User: The target is a PAS domain-containing protein from Kiloniella.

Target sequence: MLEFSYPEHQQLYDYWDSKRGDRFAPCRGDIDPIDFPHLLPNLCLYKVHRNPLRYEATLMGTRVVEIWGIDYTGKFVEDIVLGPVYDQVTEQFKYVVTHKEPTLNDLDASWLDKDYVKYSRLMLPLSENGTDVDRLFVSVVLLTRETT

Starting minibinder: MSSEELRKMINRFLWKLYGMVEADGDKLTDEEKEKMAKEEFRWYLKWKLTQKMPELLDDEEFWKRVDRIFDEVLKEFLPEWKKIMARKNQ

Computed backbone of the complex, before any changes:
């Protein structure tokens, strides 16, 4: 059983875990965000493109936009992050895609030149075919927020 | 996606969202709830569109229609929600 310091992460993980059954991840059709509308401000969705691996931000919650100070919905991560920092930023994206398991990381927004912004990120895989990760379902919480 | 479908989706979403905020102890002003509801409904609708109608994601006229219909449904919803809260708080 996984425990998270933030209720947003815990609630999303528990929902995701309940929907996957014996699979490593649920598909999009197993998830209905109407079941957790109060979490949506903290959530992002990425689409995984292959050959080469690229990550498109397809949804960004309003709280995530406030935390990072940017809305890059509809753009690829490489459109926001320049040069050698891209590999640093996407290392955990690649980890989830290749190992097919969630990650939880404490990060800062130095990739946006805002190293004073600290956040916790839960990243969960989604898979339509039960084999390949095709989406990343992400919860972002400001790290300095008191837990309750 | 028809206006009738949108009205139904918005109404269902509003009942769910306002109900959950209330169950969690509702710490938001009315203005904060209304802003949140519109923004999160747009998130929810985008989630649905990426599965079935991805061509609408970039359709500016569609999103103008969504915003207009959302405002109309919200205006109808709020009085009914307030009636329920008034009875519950007796």
């Amino acid at each position: 059983m996984l425990e998270f310091s933030y209720p947003e992460h815990q609630q999303l993980y528990d929902y995701w875990d309940s929907k996957r059954g014996d699979r490593f991840a649920p598909c999009r059709g197993d998830i209905d965000p109407i079941d957790f509308p109060h979490l949506l401000p903290n959530l992002c969705l990425y689409k995984v493109h292959r050959n080469p691996l690229r990550y498109e931000a397809t949804l960004m919650g309003t709280r995530v936009v406030e935390i990072w100070g940017i809305d890059y919905t509809g753009k690829f991560v490489e459109d926001i992050v320049l040069g050698p920092v891209y590999d640093q930023v996407t290392e955990q994206f690649k980890y989830v895609v290749t190992h097919k398991e969630p990650t939880l990381n404490d990060l800062d927004a130095s990739w946006l030149d805002k190293d004073y912004v600290k956040y916790s990120r839960l990243m969960l895989p989604l898979s339509e075919n039960g084999t390949d990760v095709d989406r990343l379902f992400v919860s972002v919480v400001l790290l300095t927020r008191e837990t309750t | 996606m028809s206006s009738e479908e949108l009205r139904k989706m918005i109404n269902r979403f509003l009942w769910k969202l306002y109900g959950m905020v209330e169950a969690d102890g509702d710490k938001l002003t009315d203005e904060e709830k209304e802003k949140m509801a519109k923004e999160e409904f747009r998130w929810y609708l985008k989630w649905k569109l990426t599965q079935k109608m991805p061509e609408l994601l970039d359709d500016e006229e569609f999103w103008k229609r969504v915003d207009r219909i959302f405002d109309e449904v919200l205006k109808e919803f709020l009085p009914e929600w307030k009636k329920i809260m008034a009875r519950k708080n007796q």

All structures and binding effects here are computed predictions rather than measurements.

The first trial is Phe13→Trp + Gln51→Phe. Binder Phe13, in helix 1, rests on target Pro37 and Leu40, while Gln51, in helix 2, meets target Arg28. Is this pair predicted to mature affinity?

Expert: No, predicted affinity stays about flat. Trp13 adds target Ile34 and Phe51 adds target Leu45 and Arg135, but binder Glu39 leaves target Thr62, and the Trp47 backbone loses its hydrogen bond to target Arg28. Gains and losses may cancel. The starting design remains the incumbent, the best so far, on which the next trial builds.

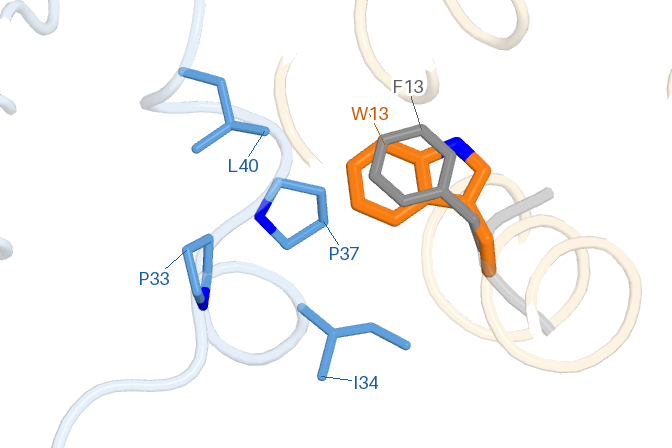
Phe13→Trp near target Ile34, Pro37 and Leu40, with the old side chain gray, the new one orange and target residues blue. Dashes in these pictures mark polar contacts in a single prediction; the description keeps to bonds found in a majority of the models.

User: Binder Thr50, in helix 2, hydrogen-bonds to target Arg28. Does Thr50→Gln help or hurt?

Expert: It helps predicted binding greatly and enters the incumbent. Gln50 keeps the bond, lies against Arg28 and adds a hydrogen bond to the backbone of target Thr58. The longer amide probably bridges two partners that threonine cannot span.

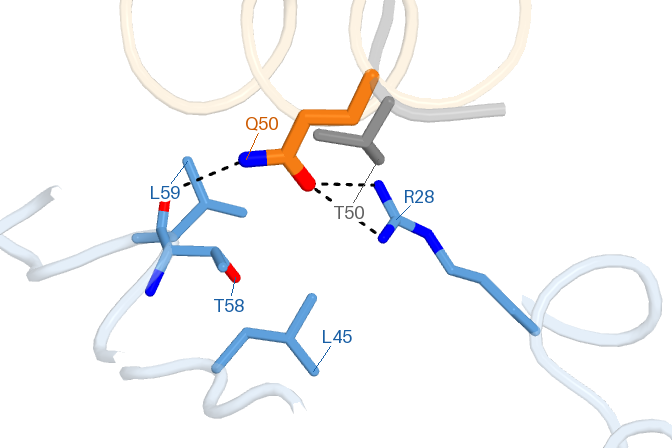
Thr50→Gln with target Arg28, Leu45, Thr58 and Leu59.

User: Binder Phe13 touches target Pro37 and Leu40, and Glu40, in helix 2, touches target Leu40 and Pro41. Any binding penalty from Phe13→Val + Glu40→Asp?

Expert: Yes, a predicted penalty, so neither is kept. Val13 reaches only target Ile34, and Asp40 only target Leu40. Binder Glu39 gains a hydrogen bond to target Thr62, but Lys48 loses its salt bridge to target Asp32, and Gln50 its packing against target Arg28. Uncovering the prolines may be costly, though neither substitution can be blamed alone.

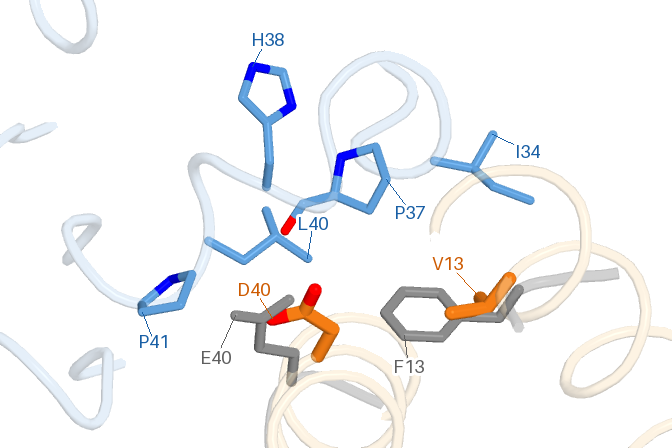
Phe13→Val + Glu40→Asp with target Ile34, Pro37, Leu40 and Pro41.

User: Binder Glu39, in helix 2, sits against target Thr62. Would Glu39→Tyr be expected to mature affinity?

Expert: Yes, it matures modelled affinity and is carried forward. Tyr39 covers target Gly61 and Thr62 and hydrogen-bonds to target Asp71 and the Met60 backbone. Binder Met36 also gains contact with target Pro41, and binder Glu40 with Thr62. The benefit could come from these contacts or from removing a negative charge near Asp71.

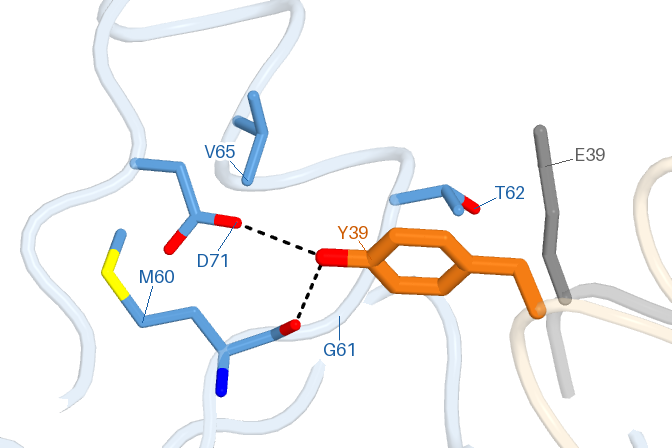
Glu39→Tyr with target Met60, Gly61, Thr62 and Asp71.

User: Binder Lys46, in helix 2, leans on target Leu59. Does Lys46→Gln help or hurt?

Expert: It hurts in the prediction, so lysine stays. Gln46 still touches Leu59, so the contacts do not explain the drop. Lysine's longer hydrocarbon stem or its charge may matter.

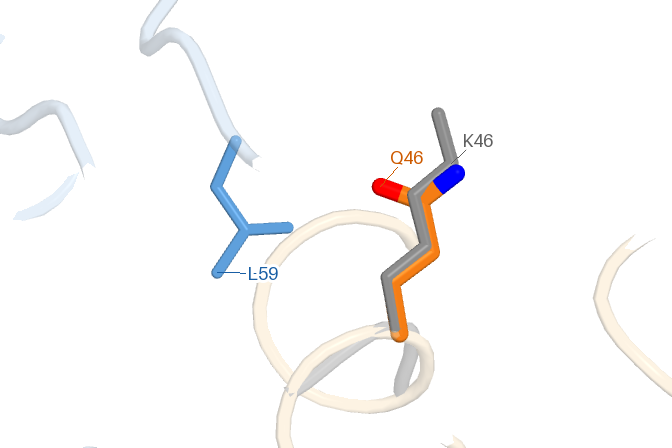
Lys46→Gln beside target Leu59.

User: Any binding penalty from Lys46→Gly, at that same contact with target Leu59?

Expert: Yes, a large computed penalty, and the incumbent stands. Gly46 has no lasting contact with the target, and binder Trp43 loses target Phe137. Glycine removes the side chain and tends to destabilize helices, which may be why it fares worse than glutamine.

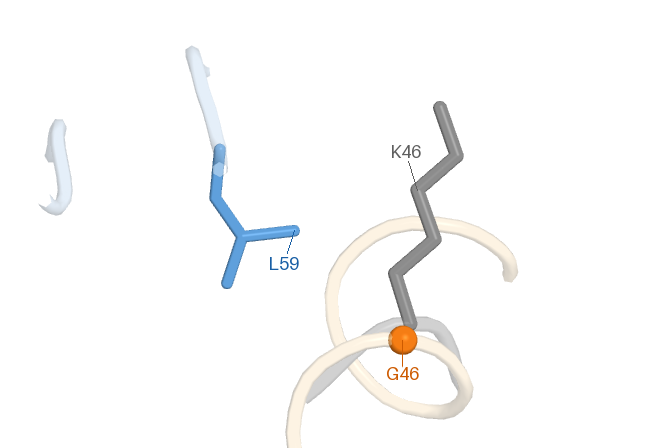
Lys46→Gly beside target Leu59.

User: Binder Gln50 hydrogen-bonds to target Arg28 and the Thr58 backbone. Would Gln50→Lys count as affinity-maturing in the predictions?

Expert: No, it sharply erodes predicted affinity, so glutamine stays. Lys50 makes neither bond and puts a positive charge against Arg28. Binder Gln51 also leaves Arg28, while Trp43 loses target Phe137 and its hydrogen bond to target Leu43. Repulsion is a likely cause, and unlike threonine or glutamine, a charged lysine side chain cannot accept a hydrogen bond from arginine.

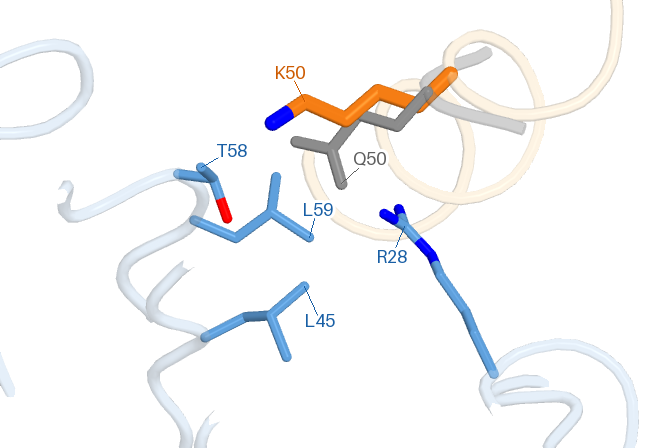
Gln50→Lys with target Arg28, Leu45, Thr58 and Leu59.

User: Binder Trp43, in helix 2, nestles among target Pro33, Leu40, Leu43, Leu59, Met60 and Phe137, and hydrogen-bonds to the Leu43 backbone. Does Trp43→Ile help or hurt?

Expert: It hurts modelled binding and is dropped. Ile43 retains only Leu59, and binder Tyr39 loses its links to target Met60, Gly61 and Asp71. Isoleucine seems too small for this hydrophobic patch, and it has no ring NH to donate the hydrogen bond.

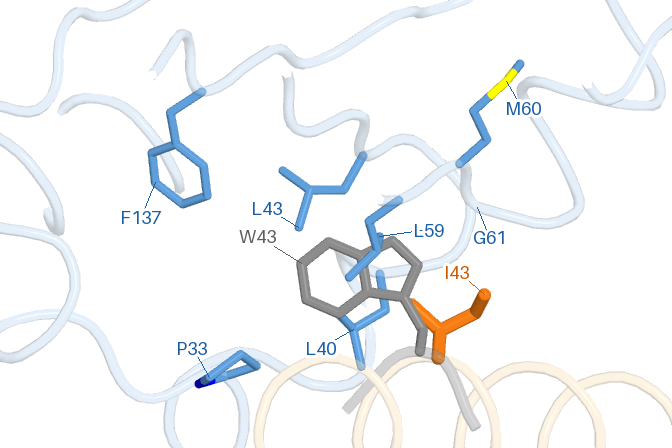
Trp43→Ile with target Pro33, Leu40, Leu43, Leu59, Met60 and Phe137.

User: Binder Met20, in helix 1, touches target Pro37 and His38, while Tyr39 engages target Met60, Gly61, Thr62 and Asp71. Any binding penalty from Met20→Ala + Tyr39→Asn?

Expert: None; it's a predicted bonus, and both join the incumbent. Ala20 keeps only His38, and Asn39 only Thr62. Binder Met36 gains His38, but Glu40 loses some contact with Thr62, and Trp43 leaves target Met60. These thinner contacts do not readily explain the gain. Smaller side chains might let the helices settle better, but neither substitution is tested alone.

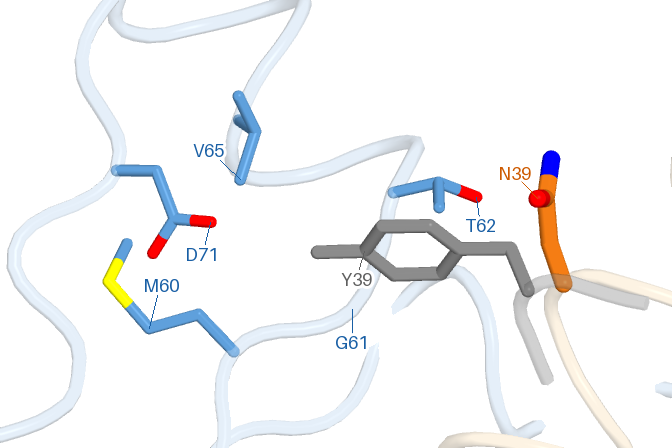
Tyr39→Asn with target Met60, Gly61, Thr62 and Asp71.

User: Binder Arg12, in helix 1, lies against target Ile34. Is Arg12→Glu predicted to be an affinity-maturing change?

Expert: No, computed affinity stays about level, and arginine remains. Glu12 touches Ile34 too. Since reversing the charge matters so little, this contact probably relies on the carbon stem that both residues have.

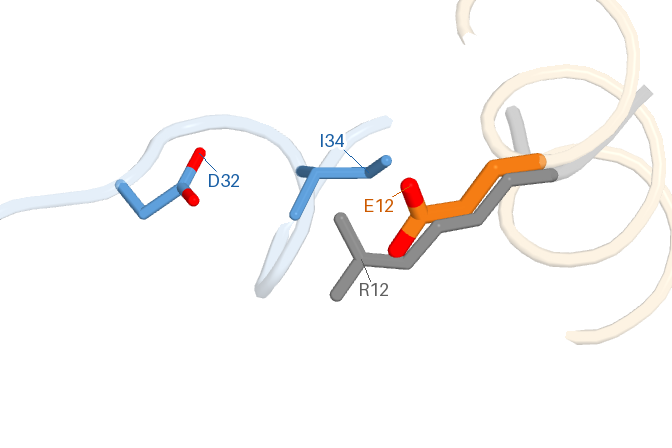
Arg12→Glu with target Asp32 and Ile34.

User: In this incumbent, binder Trp43 still contacts target Pro33, Leu40, Leu43, Leu59 and Phe137. Does Trp43→Ile help or hurt with Ala20 and Asn39 in the binder?

Expert: It is again predicted to hurt, so tryptophan stays. Ile43 reaches only Leu59. Binder Met36 comes away from target His38 and Pro41, and Tyr44 loses its hydrogen bond to target Asp32. A loss in both backgrounds suggests that the large ring helps seat its neighbors as well.

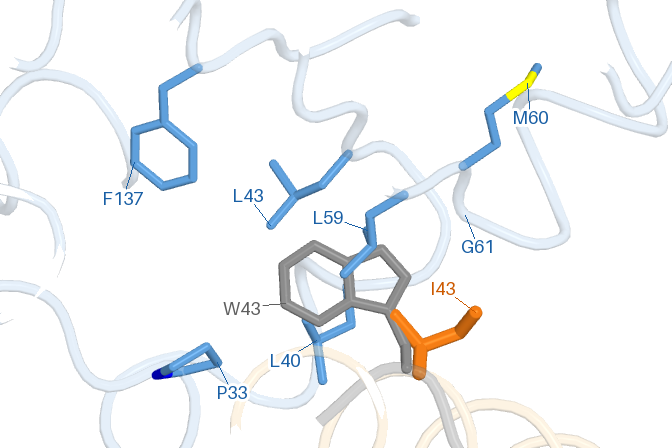
Trp43→Ile with target Pro33, Leu40, Leu43, Leu59 and Phe137.

User: Binder Gln51 rests against target Arg28. Any binding penalty from Gln51→Glu?

Expert: None is predicted, and no bonus either, so the incumbent holds. Glu51 keeps that contact and forms salt bridges with target Arg28 and Arg135. The cost of stripping water from the charged groups may offset their attraction.

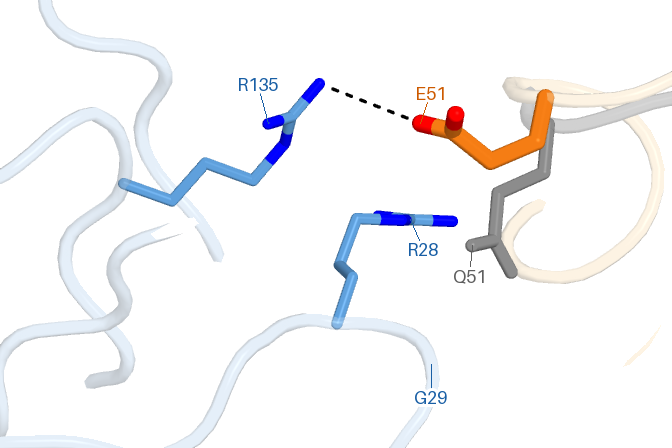
Gln51→Glu with target Arg28, Gly29 and Arg135.

User: In binder helix 1, Lys16 touches target Ile34, and Leu17 touches target Pro37 and His38. Would Lys16→Met + Leu17→Phe be expected to mature affinity?

Expert: No, the pair erodes predicted affinity and is set aside. Met16 and Phe17 meet the same partners as before. The contacts offer no explanation, and the effects of the two substitutions cannot be separated.

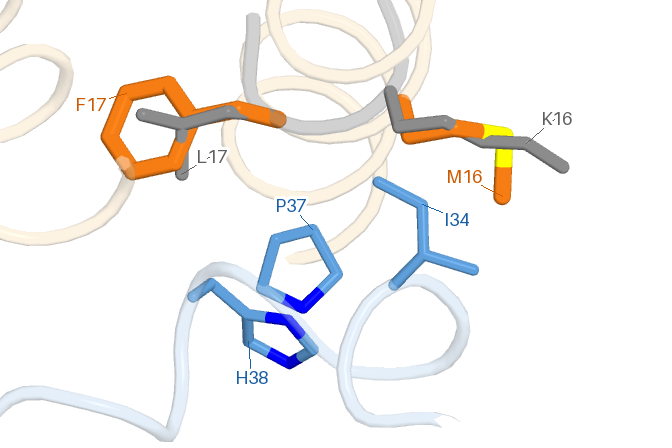
Lys16→Met + Leu17→Phe with target Ile34, Pro37 and His38.

User: Back at binder Trp43, which covers the hydrophobic patch and bonds to the backbone of target Leu43, does Trp43→Met help or hurt?

Expert: It hurts computed binding and is not kept. Met43 touches target Leu40, Leu59, Met60 and Gly61 but gives up Pro33, Leu43 and Phe137. Binder Met36 again loses its contacts, and Tyr44 its hydrogen bond. As with isoleucine, hydrophobicity alone appears unable to replace tryptophan's broad ring and hydrogen bond donor.

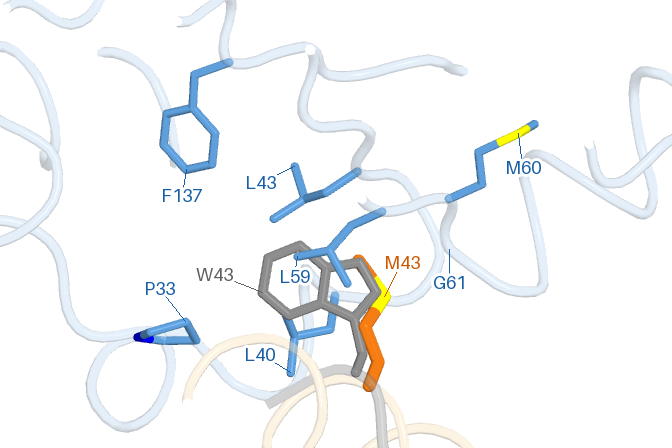
Trp43→Met with target Pro33, Leu40, Leu43, Leu59, Met60, Gly61 and Phe137.

User: Binder Arg87, in helix 4, makes no persistent contact with the target. Any binding penalty from Arg87→Lys?

Expert: None in the prediction, and no bonus either, so Arg87 stays. Lys87 is also clear of the target, and a swap that preserves charge away from the interface probably has little to disturb.

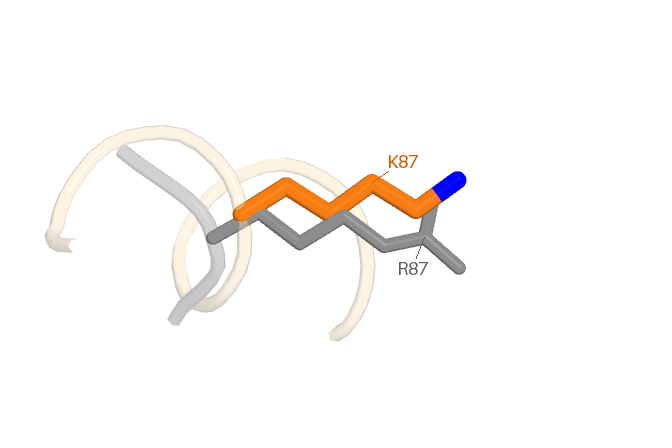
Arg87→Lys, with no target residue near enough to draw.

User: Binder Glu40 lies against target Leu40 and Pro41 and hydrogen-bonds to target Thr62. Is Glu40→Leu predicted to mature affinity?

Expert: No, it erodes modelled affinity, and the incumbent is unchanged. The new leucine touches target Leu40 and Pro41 but cannot make the hydrogen bond. Binder Met36 loses target His38 and Pro41, and Trp43 loses target Phe137. Leucine's branched bulk may push these neighbors out of place.

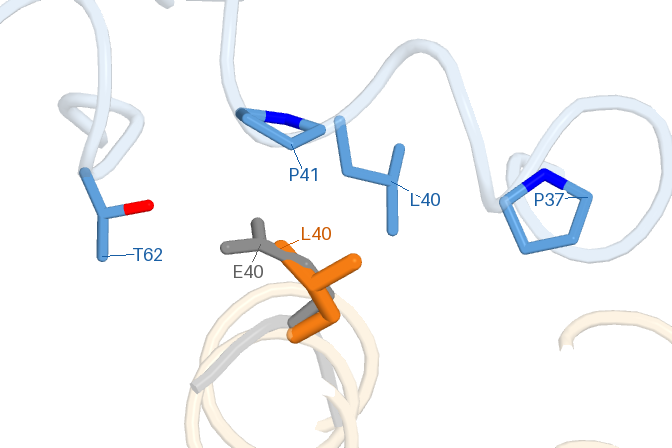
Glu40→Leu with target Pro37, Leu40, Pro41 and Thr62.

User: Starting from those same contacts of binder Glu40, does Glu40→Ser help or hurt?

Expert: It helps predicted binding and gives a new incumbent. Ser40 touches only target Leu40, and binder Lys48 loses its salt bridge to target Asp32, so added contacts are not the reason. Serine and leucine both give up the Thr62 bond, suggesting that it is dispensable and that a small, neutral residue fits better. Aspartate is short but still charged, and its poorer result came together with Phe13→Val.

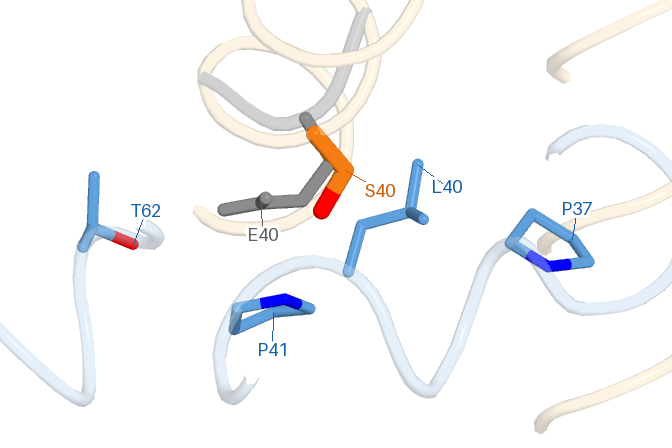
Glu40→Ser with target Pro37, Leu40, Pro41 and Thr62.

User: Binder Tyr44, in helix 2, hydrogen-bonds to target Asp32 and covers target Pro33 and Ile34. Any binding penalty from Tyr44→Asp?

Expert: None is computed, and no bonus either, so tyrosine stays. Asp44 loses those contacts and sits close to the like-charged Asp32, while binder Trp43 loses target Phe137. Binder Lys48 regains its salt bridge to Asp32, which may compensate, though the contacts do not fully explain the tolerance.

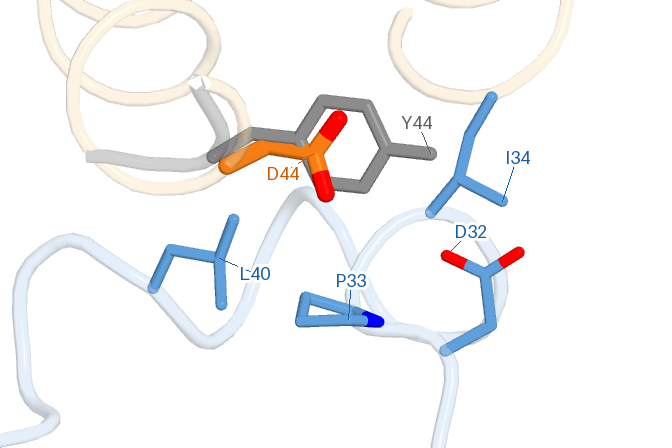
Tyr44→Asp with target Asp32, Pro33, Ile34 and Leu40.

User: Which design ranks best overall?

Expert: The incumbent carrying Met20→Ala + Glu39→Asn + Glu40→Ser + Thr50→Gln. It is predicted to bind far better than the start, and its interface is modelled with confidence.

Final sequence: MSSEELRKMINRFLWKLYGAVEADGDKLTDEEKEKMAKNSFRWYLKWKLQQKMPELLDDEEFWKRVDRIFDEVLKEFLPEWKKIMARKNQ

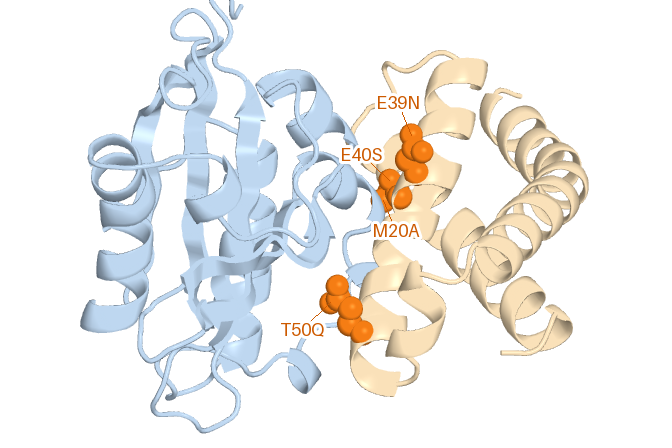
The final complex, with the target pale blue, the binder pale orange and side chains that differ from the start as orange spheres.

User: What does this target want from a binder?

Expert: The predictions favor a hydrophobic center on binder helix 2, supported by hydrogen bonds to the target backbone. Binder Trp43 covers target Pro33, Leu40, Leu43, Leu59 and Phe137 and outperforms both isoleucine and methionine. Binder Trp47 shares that patch and extends to target Arg28, Ile31 and Leu45, although no trial tests it. Position 50 does best with glutamine, a neutral amide linking target Arg28 and Thr58, and position 46 with lysine lying on target Leu59.

Nearby, modest side chains are favored: serine at binder position 40, and alanine at 20 with asparagine at 39, judged only as a pair. On helix 1, binder Phe13, Lys16 and Leu17 cover target Ile34, Pro37, His38 and Leu40, and none of the paired substitutions involving them improves the prediction. Positions 12, 44, 51 and 87 tolerate the replacements tried.

The predictions argue against a positive charge at binder position 50, glycine or glutamine at 46, leucine at 40 and smaller hydrophobic residues at 43. They also caution against judging by contacts alone, since new salt bridges can leave predicted binding flat while a smaller side chain that touches less can improve it.